# Substitutions in an antibody Fv directed at the rhodanese domain of a tRNA sulfurtransferase

The starting design is an antibody Fv that sits across two neighbouring patches on its target, the rhodanese domain of Escherichia coli tRNA sulfurtransferase. All structures and changes in binding described here are computed rather than measured.

Target sequence: FGPNDVILDIRSIDEQEDKPLKVEGIDVVSLPFYKLSTKFGDLDQNKTWLLWCERGVMSRLQALYLREQGFNNVKVYRP

Starting design: VH: QVQLVQSGAEVKKPGASVKVSCKAFGYTFTDYYIHWVRQAPGQGLEWVGWINFNSGNTNYAQKFQGRVTMTRDTSISTAYMELSRLRSDDTAVYYCARTESGLDFFDIWGQGTMVTVSS VL: DIQMTQSPSSVSASVGDRVTIACRASESFTYGLNWYQQRPGKAPQLLIYAADILASGVPSRFSGSGSGTDFTLTINSLQPEDFATYYCQQAYSSPRTFGGGTKLEIK

In silico complex, binder last:
């Protein structure tokens, strides 16, 4: 893990409560996917945001959409 | 039409239990949460908790922990809420409501079930 | 628990008016603020989610704004069907909590 990496949990709050995500050695921040396009730019842009959802499908789609918008500080977290 | 249909009104004495049902029609979502929200007469809305319809996992508001039990029967698309040791301040309309998969808002509500607790 | 404080508790207005309803949270959060409309004797209905996104089928005269602790619902050019009670709701954490409601009455 890099010192500027943060996991961005893009699941709903119901899902996060049902199956909490805890990863040793890295911060986890919540931002559900339906606010991502409007709120990603408000996140600390000096961080690399590693998008997470349980199956990886939504996180990959959202990472592609953000990169098309010009954000280069987004990756997919693959445990 | 997507809808949630609840069981009928109940009148109970203090100390009894009530079990309210919530049957889903018109959709086949595999992952969704059923929430329960109550509204005392003339009052605002109070969240009781949720059940994951597929797994049966639950999350209850602390206020109801120990008195509420949420269950479901996937074969008939029905969720249940049972509230025990009823008191007069449990008198309320009890709503079931659904969050759509991956979202955090109640897009579909049941019609409500009036539960009256009186001596 | 996050407490949601709505103001005003009631407002009297005329058809065609603009109305603004405020909702304040006891803790700051970045998203997860919803607005519901409840007509007498009916279940609540979703108007706005994530502070500012209109639900499907909701007229454009409704709008939401805000972040942090301060959120607003605005209704432009009130219509007869808008006279109801409005609730804000946080979906940021457990327990989910609602504001106390704002009753919008015809003047």
């Amino acid at each position: 893990f890099g010192p500027n990496d943060v996991i961005l949990d893009i699941r709903s709050i119901d899902e996060q409560e049902d199956k909490p995500l805890k990863v040793e050695g890295i911060d986890v921040v919540s931002l559900p996917f339906y606010k991502l396009s409007t709120k990603f730019g408000d996140l600390d842009q000096n961080k690399t945001w590693l998008l997470w959802c349980e199956r990886g499908v939504m996180s990959r789609l959202q990472a592609l959409y953000l990169r098309e918008q010009g954000f280069n500080n987004v990756k997919v977290y693959r445990p | 039409q997507v809808q949630l249909v609840q069981s009928g009104a109940e009148v109970k004495k203090p100390g009894a239990s009530v079990k309210v049902s919530c049957k889903a029609f018109g959709y086949t979502f595999t992952d969704y949460y059923i929430h329960w929200v109550r509204q005392a007469p003339g009052q605002g809305l109070e969240w009781v908790g949720w059940i994951n319809f597929n797994s049966g996992n639950t999350n209850y508001a602390q206020k109801f922990q120990g008195r509420v039990t949420m269950t479901r029967d996937t074969s008939i698309s029905t969720a249940y809420m049972e509230l025990s040791r009823l008191r007069s301040d449990d008198t309320a309309v009890y709503y079931c409501a659904r969050t759509e998969s991956g979202l955090d808002f109640f897009d579909i509500w049941g019609q409500g079930t009036m539960v009256t607790v009186s001596s | 628990d996050i407490q949601m404080t709505q103001s005003p508790s009631s407002v009297s207005a005329s058809v065609g008016d603009r109305v603004t309803i405020a909702c304040r949270a006891s803790e700051s959060f970045t998203y997860g603020l919803n607005w519901y409309q409840q007509r007498p004797g009916k279940a609540p209905q979703l108007l706005i989610y994530a502070a500012d996104i209109l639900a499907s089928g909701v007229p454009s005269r409704f709008s939401g704004s805000g972040s942090g602790t301060d959120f607003t619902l605005t209704i432009n050019s009130l219509q007869p069907e808008d006279f109801a009670t409005y609730y804000c709701q946080q979906a940021y954490s457990s327990p989910r909590t609602f504001g106390g409601g704002t009753k919008l009455e015809i003047k």

Numbering is sequential along each chain, and binder residues are labelled VH or VL.

One target patch is an acidic helix bearing Asp14, Glu15, Glu17 and Asp18. VH Tyr33 and Trp50 lie against it, VL Arg96 forms salt bridges to it, and VH His35, Asn52, Asn57, Asn59, Thr99 and VL Ser94 supply hydrogen bonds.

The other patch runs from target Ser30 to Lys35 and meets VH Leu103 and Asp104 and VL Tyr31, Ala50 and Asp52. Outside both patches, VH Asp31 pairs with target Arg55.

## 1. VL tyrosine 31 to aspartate and serine 93 to histidine

VL Tyr31, in CDR-L1, rests against target Ile13, Leu31, Pro32 and Lys35 and hydrogen-bonds to Ser30, while VL Ser93 grazes target Ile13 and Glu17. The double mutant's predicted binding parallels that of the starting design, which remains the baseline.

VL Asp31 trades the ring's contacts for a salt bridge to target Lys39, and VL His93 stays peripheral. New hydrogen bonds reach target Glu15 and Lys35, but VL Ala50 and Asp52 release Lys35. Gains and losses may cancel.

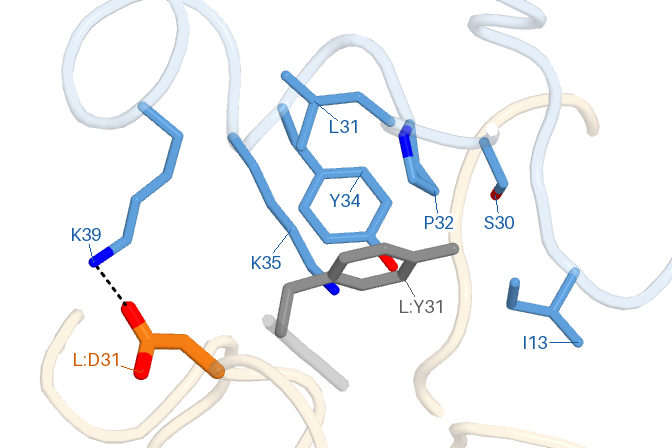
VL tyrosine 31 to aspartate near target Ile13, Pro32 and Lys39, with the old side chain gray, the new one orange and target residues blue. These views use one predicted model apiece and draw its polar contacts as dashes; only those that persist from model to model count as bonds in the text.

## 2. VL tyrosine 31 to phenylalanine

This substitution keeps the ring but removes the hydroxyl that bonds to target Ser30. It is predicted to be beneficial for binding, and the mutant becomes the baseline.

VL Phe31 retains the packing against target Ile13, Leu31, Pro32 and Lys35. On this largely nonpolar surface, the hydrogen bond may not repay the cost of taking a hydroxyl out of water.

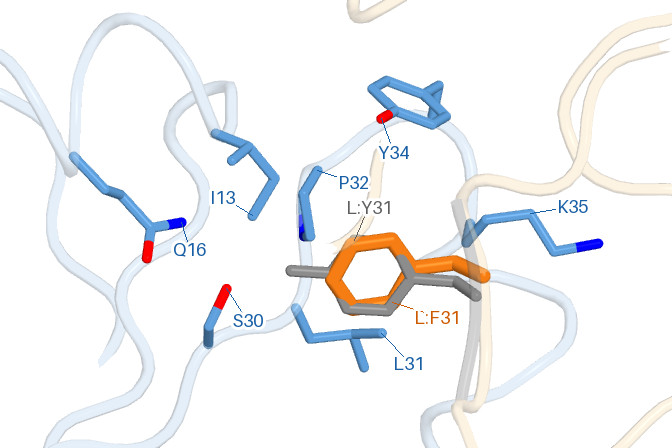
VL tyrosine 31 to phenylalanine, with target Ile13, Ser30, Leu31, Pro32 and Lys35.

## 3. VL serine 94 to asparagine

VL Ser94, in CDR-L3, hydrogen-bonds to target Glu17 through both backbone and side chain. With asparagine, the Fv is expected to bind less avidly, so serine stays.

VL Asn94 bonds to target Asp14 and Glu17, but the backbone bond disappears. Nearby contacts shift, and VH Thr99 loses its bond to target Asp14. The larger amide seems to disturb a closely fitted network.

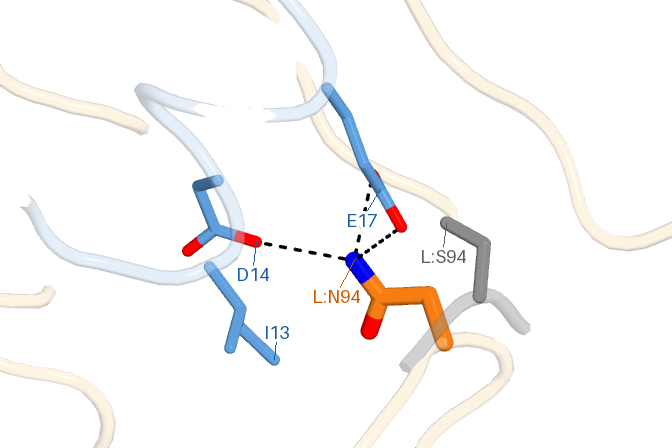
VL serine 94 to asparagine, with target Ile13, Asp14 and Glu17.

## 4. VL arginine 96 to phenylalanine

VL Arg96, in CDR-L3, forms salt bridges with target Asp14 and Glu17. In the model, phenylalanine leaves the Fv binding far less tightly, and it is not kept.

The mutant cannot be placed reliably on the target, so its contacts are unknown. Removing a positive charge that serves both carboxylates is the likely cause.

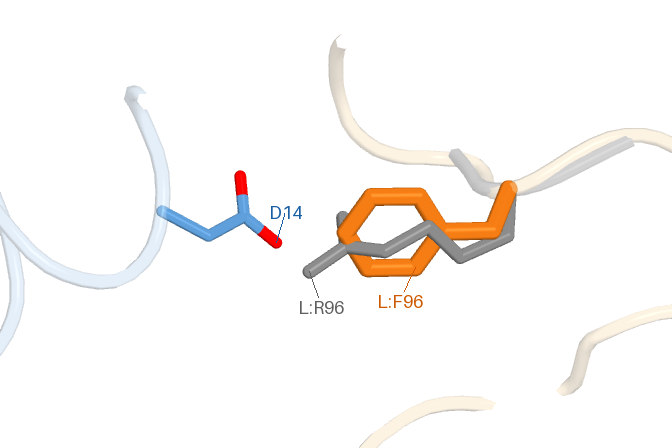
VL arginine 96 to phenylalanine near target Asp14, with the old binder laid onto the new pose.

## 5. VH asparagine 57 to histidine

VH Asn57, in CDR-H2, hydrogen-bonds to target Asp18. The histidine mutant's computed binding is on a par with the baseline, which stands.

VH His57 makes the same bond, suggesting that either donor serves. Elsewhere, VH Asp31 regains its bridge to target Arg55, and VL Ser94 loses a bond to target Glu17.

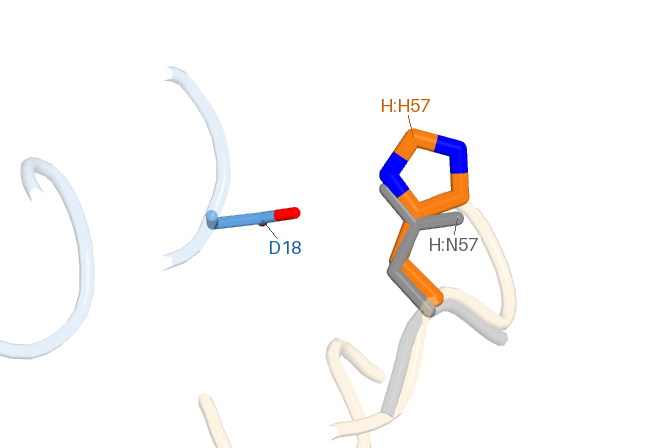
VH asparagine 57 to histidine, with target Asp18.

## 6. VH asparagine 59 to lysine

VH Asn59, also in CDR-H2, hydrogen-bonds to target Glu17. Lysine is predicted to be neutral for binding and is not carried forward.

VH Lys59 lies against target Glu17 without forming a salt bridge. Simply placing a positive charge near the acidic helix is apparently not enough.

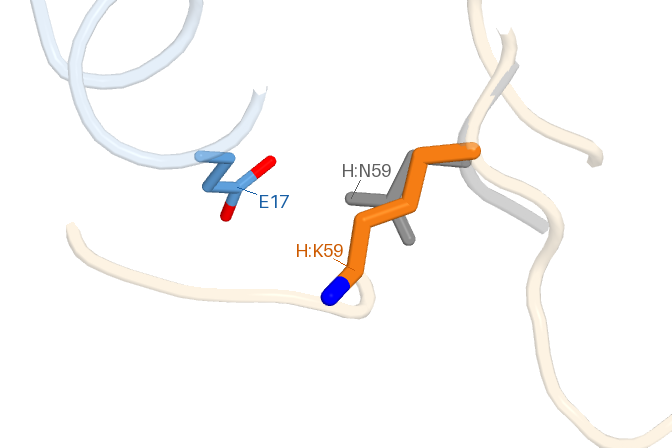
VH asparagine 59 to lysine, with target Glu17.

## 7. VH leucine 103 to tyrosine

In the current baseline, VH Leu103 of CDR-H3 only brushes target Ser12, Asp14, Phe33 and Tyr34. With tyrosine, the Fv is expected to bind more avidly, and this mutant becomes the baseline.

VH Tyr103 settles against target Phe33 and Tyr34. A broad, flat ring probably covers this aromatic pair better than branched leucine does.

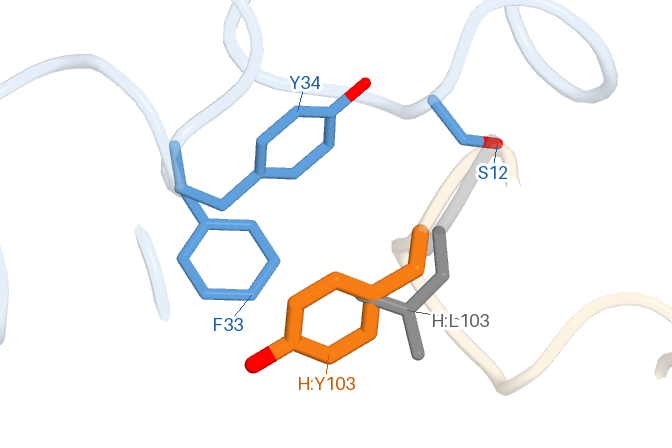
VH leucine 103 to tyrosine, with target Ser12, Phe33 and Tyr34.

## 8. VH aspartate 104 to valine

VH Asp104 fits against target Ser12, Ile13 and Tyr34, hydrogen-bonding to Tyr34 and the Ile13 backbone, but lies near the like charge of target Asp14. Valine leaves predicted binding far weaker, and aspartate stays.

No dependable model of the complex emerges. Valine cannot accept side-chain hydrogen bonds, and those bonds probably matter much more than relief from charge repulsion.

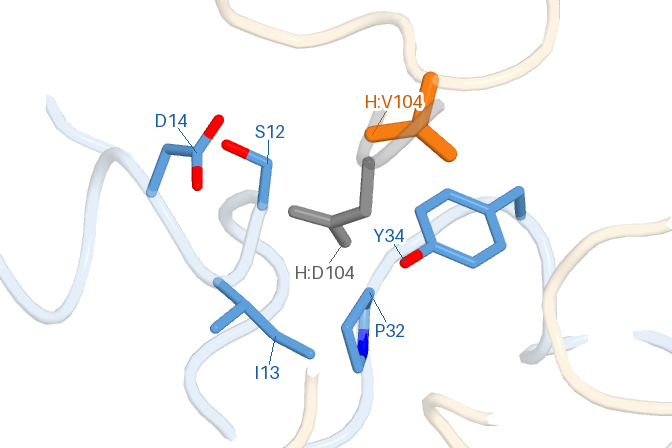
VH aspartate 104 to valine, with target Ser12, Ile13, Asp14 and Tyr34.

## 9. VH aspartate 31 to asparagine

VH Asp31, in CDR-H1, has no persistent target contact in this baseline. The asparagine mutant roughly matches it in modelled binding and is not adopted.

VH Asn31 merely grazes target Glu54, consistent with a peripheral position. VL Ala50 and Asp52 lose their contacts with target Lys35, without evident net cost.

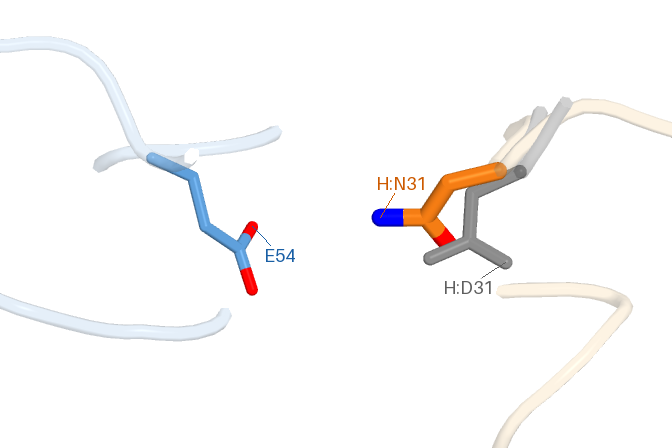
VH aspartate 31 to asparagine, with target Glu54.

## 10. VL phenylalanine 31 to leucine and alanine 91 to tyrosine

VL Phe31 covers target Ile13, Leu31, Pro32 and Lys35, while VL Ala91 just reaches target Ile13. Together, the substitutions are predicted to be neutral, and neither is kept.

VL Leu31 contacts target Lys35 and Lys39, while VL Tyr91 packs against target Ile13 and Asp14 and bonds to the latter. VH Thr99 and VL Ala50 lose hydrogen bonds. One ring may compensate for the other, but their effects cannot be separated.

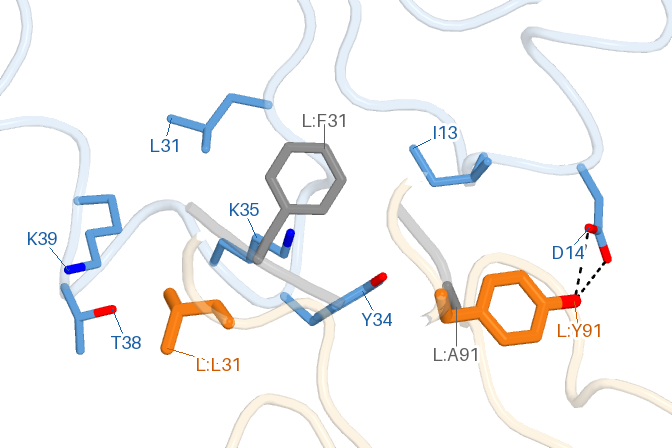
VL phenylalanine 31 to leucine and alanine 91 to tyrosine, with target Ile13, Asp14, Lys35 and Lys39.

## 11. VH tyrosine 103 to glycine

This substitution removes the ring lying on target Phe33 and Tyr34. With glycine, the Fv is expected to bind less avidly, so tyrosine stays.

VH Gly103 makes only glancing contacts. VH Asp104 gains a bond to the backbone of target Asp14, apparently too little to replace the aromatic packing.

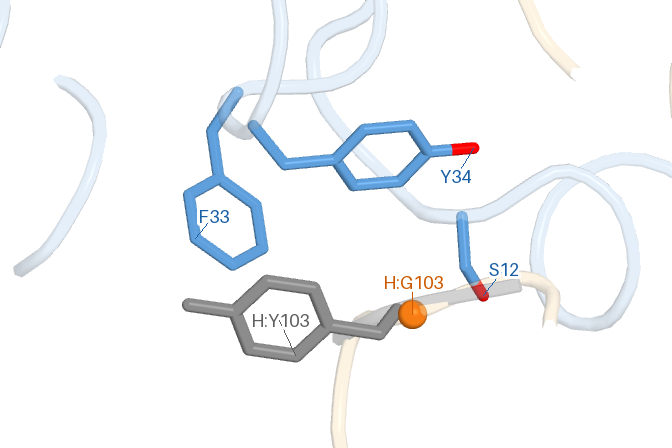
VH tyrosine 103 to glycine, with target Ser12, Phe33 and Tyr34.

## 12. VH tyrosine 103 to glycine and VL threonine 30 to serine

The same ring removal is paired with a change at VL Thr30, which skims target Lys35 and Lys39. The pair is computed to leave the Fv binding less tightly, and the baseline stands.

VL Ser30 now rests on target Lys39, and VL Phe31 replaces VL Ala50 against target Tyr34. VH Gly103 again offers little contact, which probably accounts for the decline.

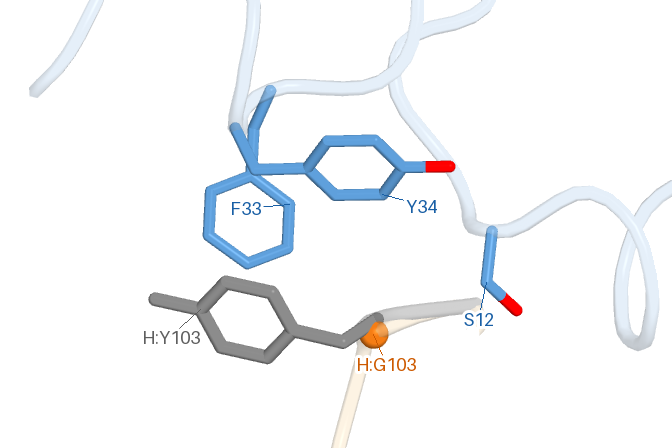
The VH tyrosine 103 to glycine site of the double mutant, with target Ser12, Phe33 and Tyr34.

## 13. VL isoleucine 53 to aspartate

VL Ile53, in CDR-L2, lightly touches target Tyr34. The aspartate mutant slightly outperforms the baseline in predicted binding and replaces it.

VL Asp53 makes no lasting target contact, so contacts do not explain the small gain. Longer-range attraction to target Lys35 is one possibility.

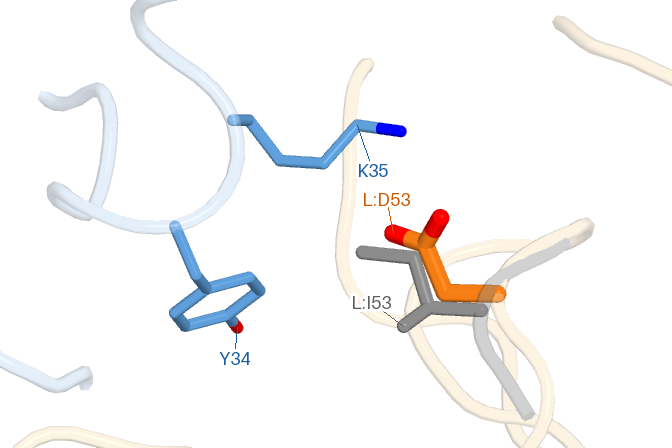
VL isoleucine 53 to aspartate, with target Tyr34 and Lys35.

## 14. VL threonine 30 to isoleucine

VL Thr30, in CDR-L1, has no consistent target partner in this baseline. Isoleucine is predicted to be neutral for binding and is not retained.

VL Ile30 packs against target Leu31, but this nonpolar contact may be too exposed to contribute much.

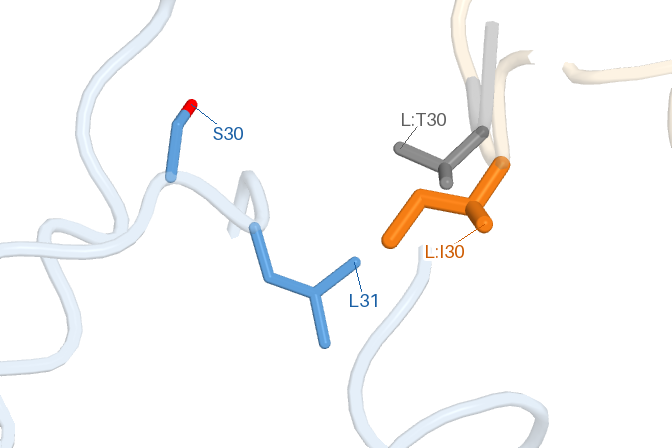
VL threonine 30 to isoleucine, with target Ser30 and Leu31.

## 15. VH tyrosine 103 to glycine in the VL Asp53 background

VH Tyr103 still lies against target Phe33 and Tyr34. With glycine, the Fv is again expected to bind less avidly, and tyrosine is kept.

The aromatic packing disappears, while VH Asp104 bonds to the target Asp14 backbone and VL Asp53 bridges to target Lys35. These polar gains seem unable to make up for the ring.

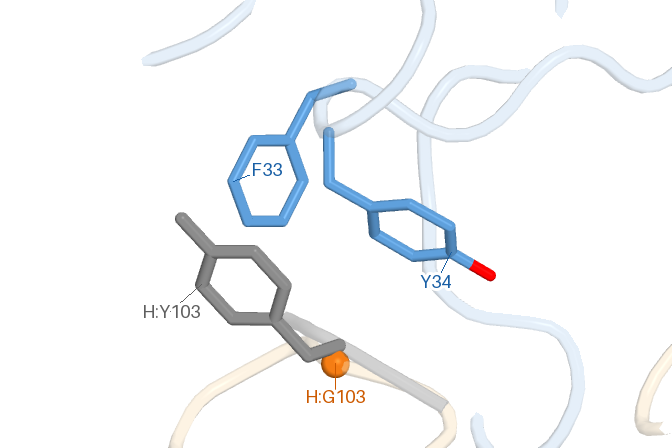
VH tyrosine 103 to glycine, with target Phe33 and Tyr34.

## 16. VL alanine 91 to valine

VL Ala91, in CDR-L3, makes marginal contact with target Ile13. In the model, valine leaves the Fv binding about as tightly, so alanine stays.

VL Val91 also only grazes target Ile13, suggesting that its extra methyl groups bury little target surface.

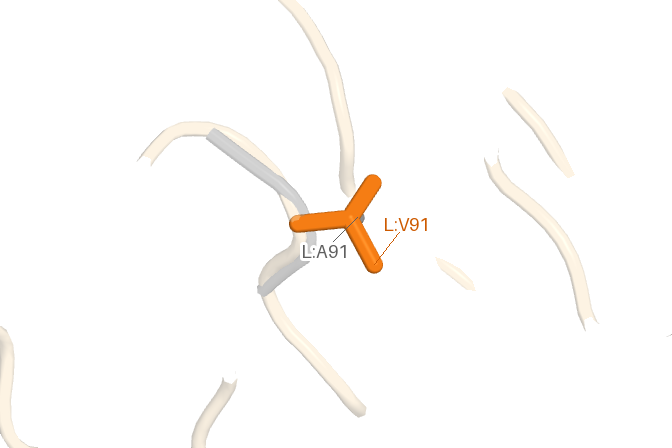
VL alanine 91 to valine, with no target residue close enough to be drawn.

## 17. VH aspartate 31 to asparagine and VL alanine 51 to aspartate

Neither VH Asp31 nor VL Ala51, in CDR-L2, holds a stable target contact. The double mutant outperforms the baseline in predicted binding, and both substitutions are kept.

VL Asp51 forms a salt bridge with target Lys35, VH Asn31 remains unengaged, and VH Asp104 gains a bond to the target Asp14 backbone. The salt bridge is a plausible cause, since the VH substitution alone is neutral in mutant 9, but VL Asp51 is not tested separately.

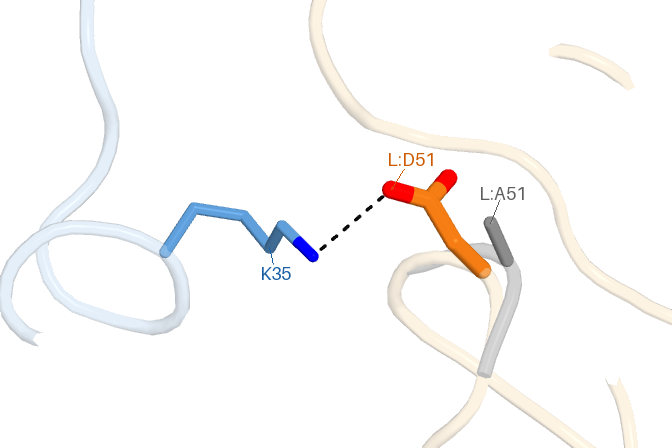
VL alanine 51 to aspartate, with target Lys35.

## The final design and what the target favors

Mutant 17 is the best design overall, with predicted binding far better than the start. It carries VH Asn31 and Tyr103 and VL Phe31, Asp51 and Asp53, and its interface is modelled with confidence.

Final design: VH: QVQLVQSGAEVKKPGASVKVSCKAFGYTFTNYYIHWVRQAPGQGLEWVGWINFNSGNTNYAQKFQGRVTMTRDTSISTAYMELSRLRSDDTAVYYCARTESGYDFFDIWGQGTMVTVSS VL: DIQMTQSPSSVSASVGDRVTIACRASESFTFGLNWYQQRPGKAPQLLIYADDDLASGVPSRFSGSGSGTDFTLTINSLQPEDFATYYCQQAYSSPRTFGGGTKLEIK

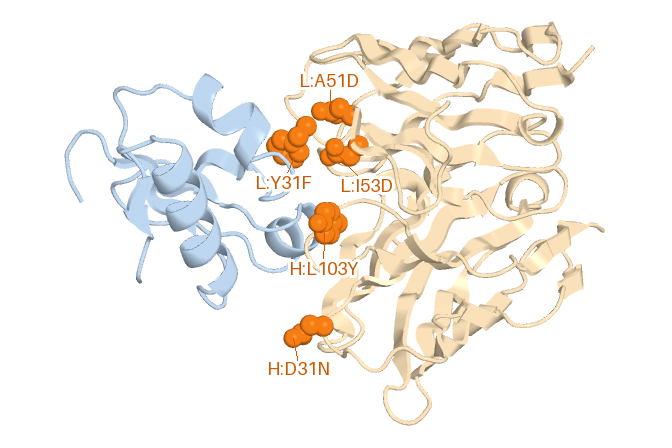
The final complex, with the target pale blue, the binder pale orange and side chains that differ from the start as orange spheres.

At the target's acidic helix, the predictions favor keeping the positive charge of VL Arg96 and the small, polar VL Ser94. VH Tyr33, His35, Trp50, Asn52, Asn57, Asn59 and Thr99 complete this network with hydrogen-bond donors. Beside them, VH Asp104 supplies an acceptor for the target backbone and target Tyr34.

At the neighbouring patch, they favor aromatic rings: VH Tyr103 on target Phe33 and Tyr34, and VL Phe31 on target Ile13, Leu31 and Pro32. Negative charge in CDR-L2, near target Lys35, also appears helpful.

The changes to avoid are nonpolar replacements for VL Arg96 or VH Asp104, which bring the largest predicted losses, along with glycine at VH 103 and asparagine at VL 94. A new contact alone is not reliably favored, especially when it displaces an existing one.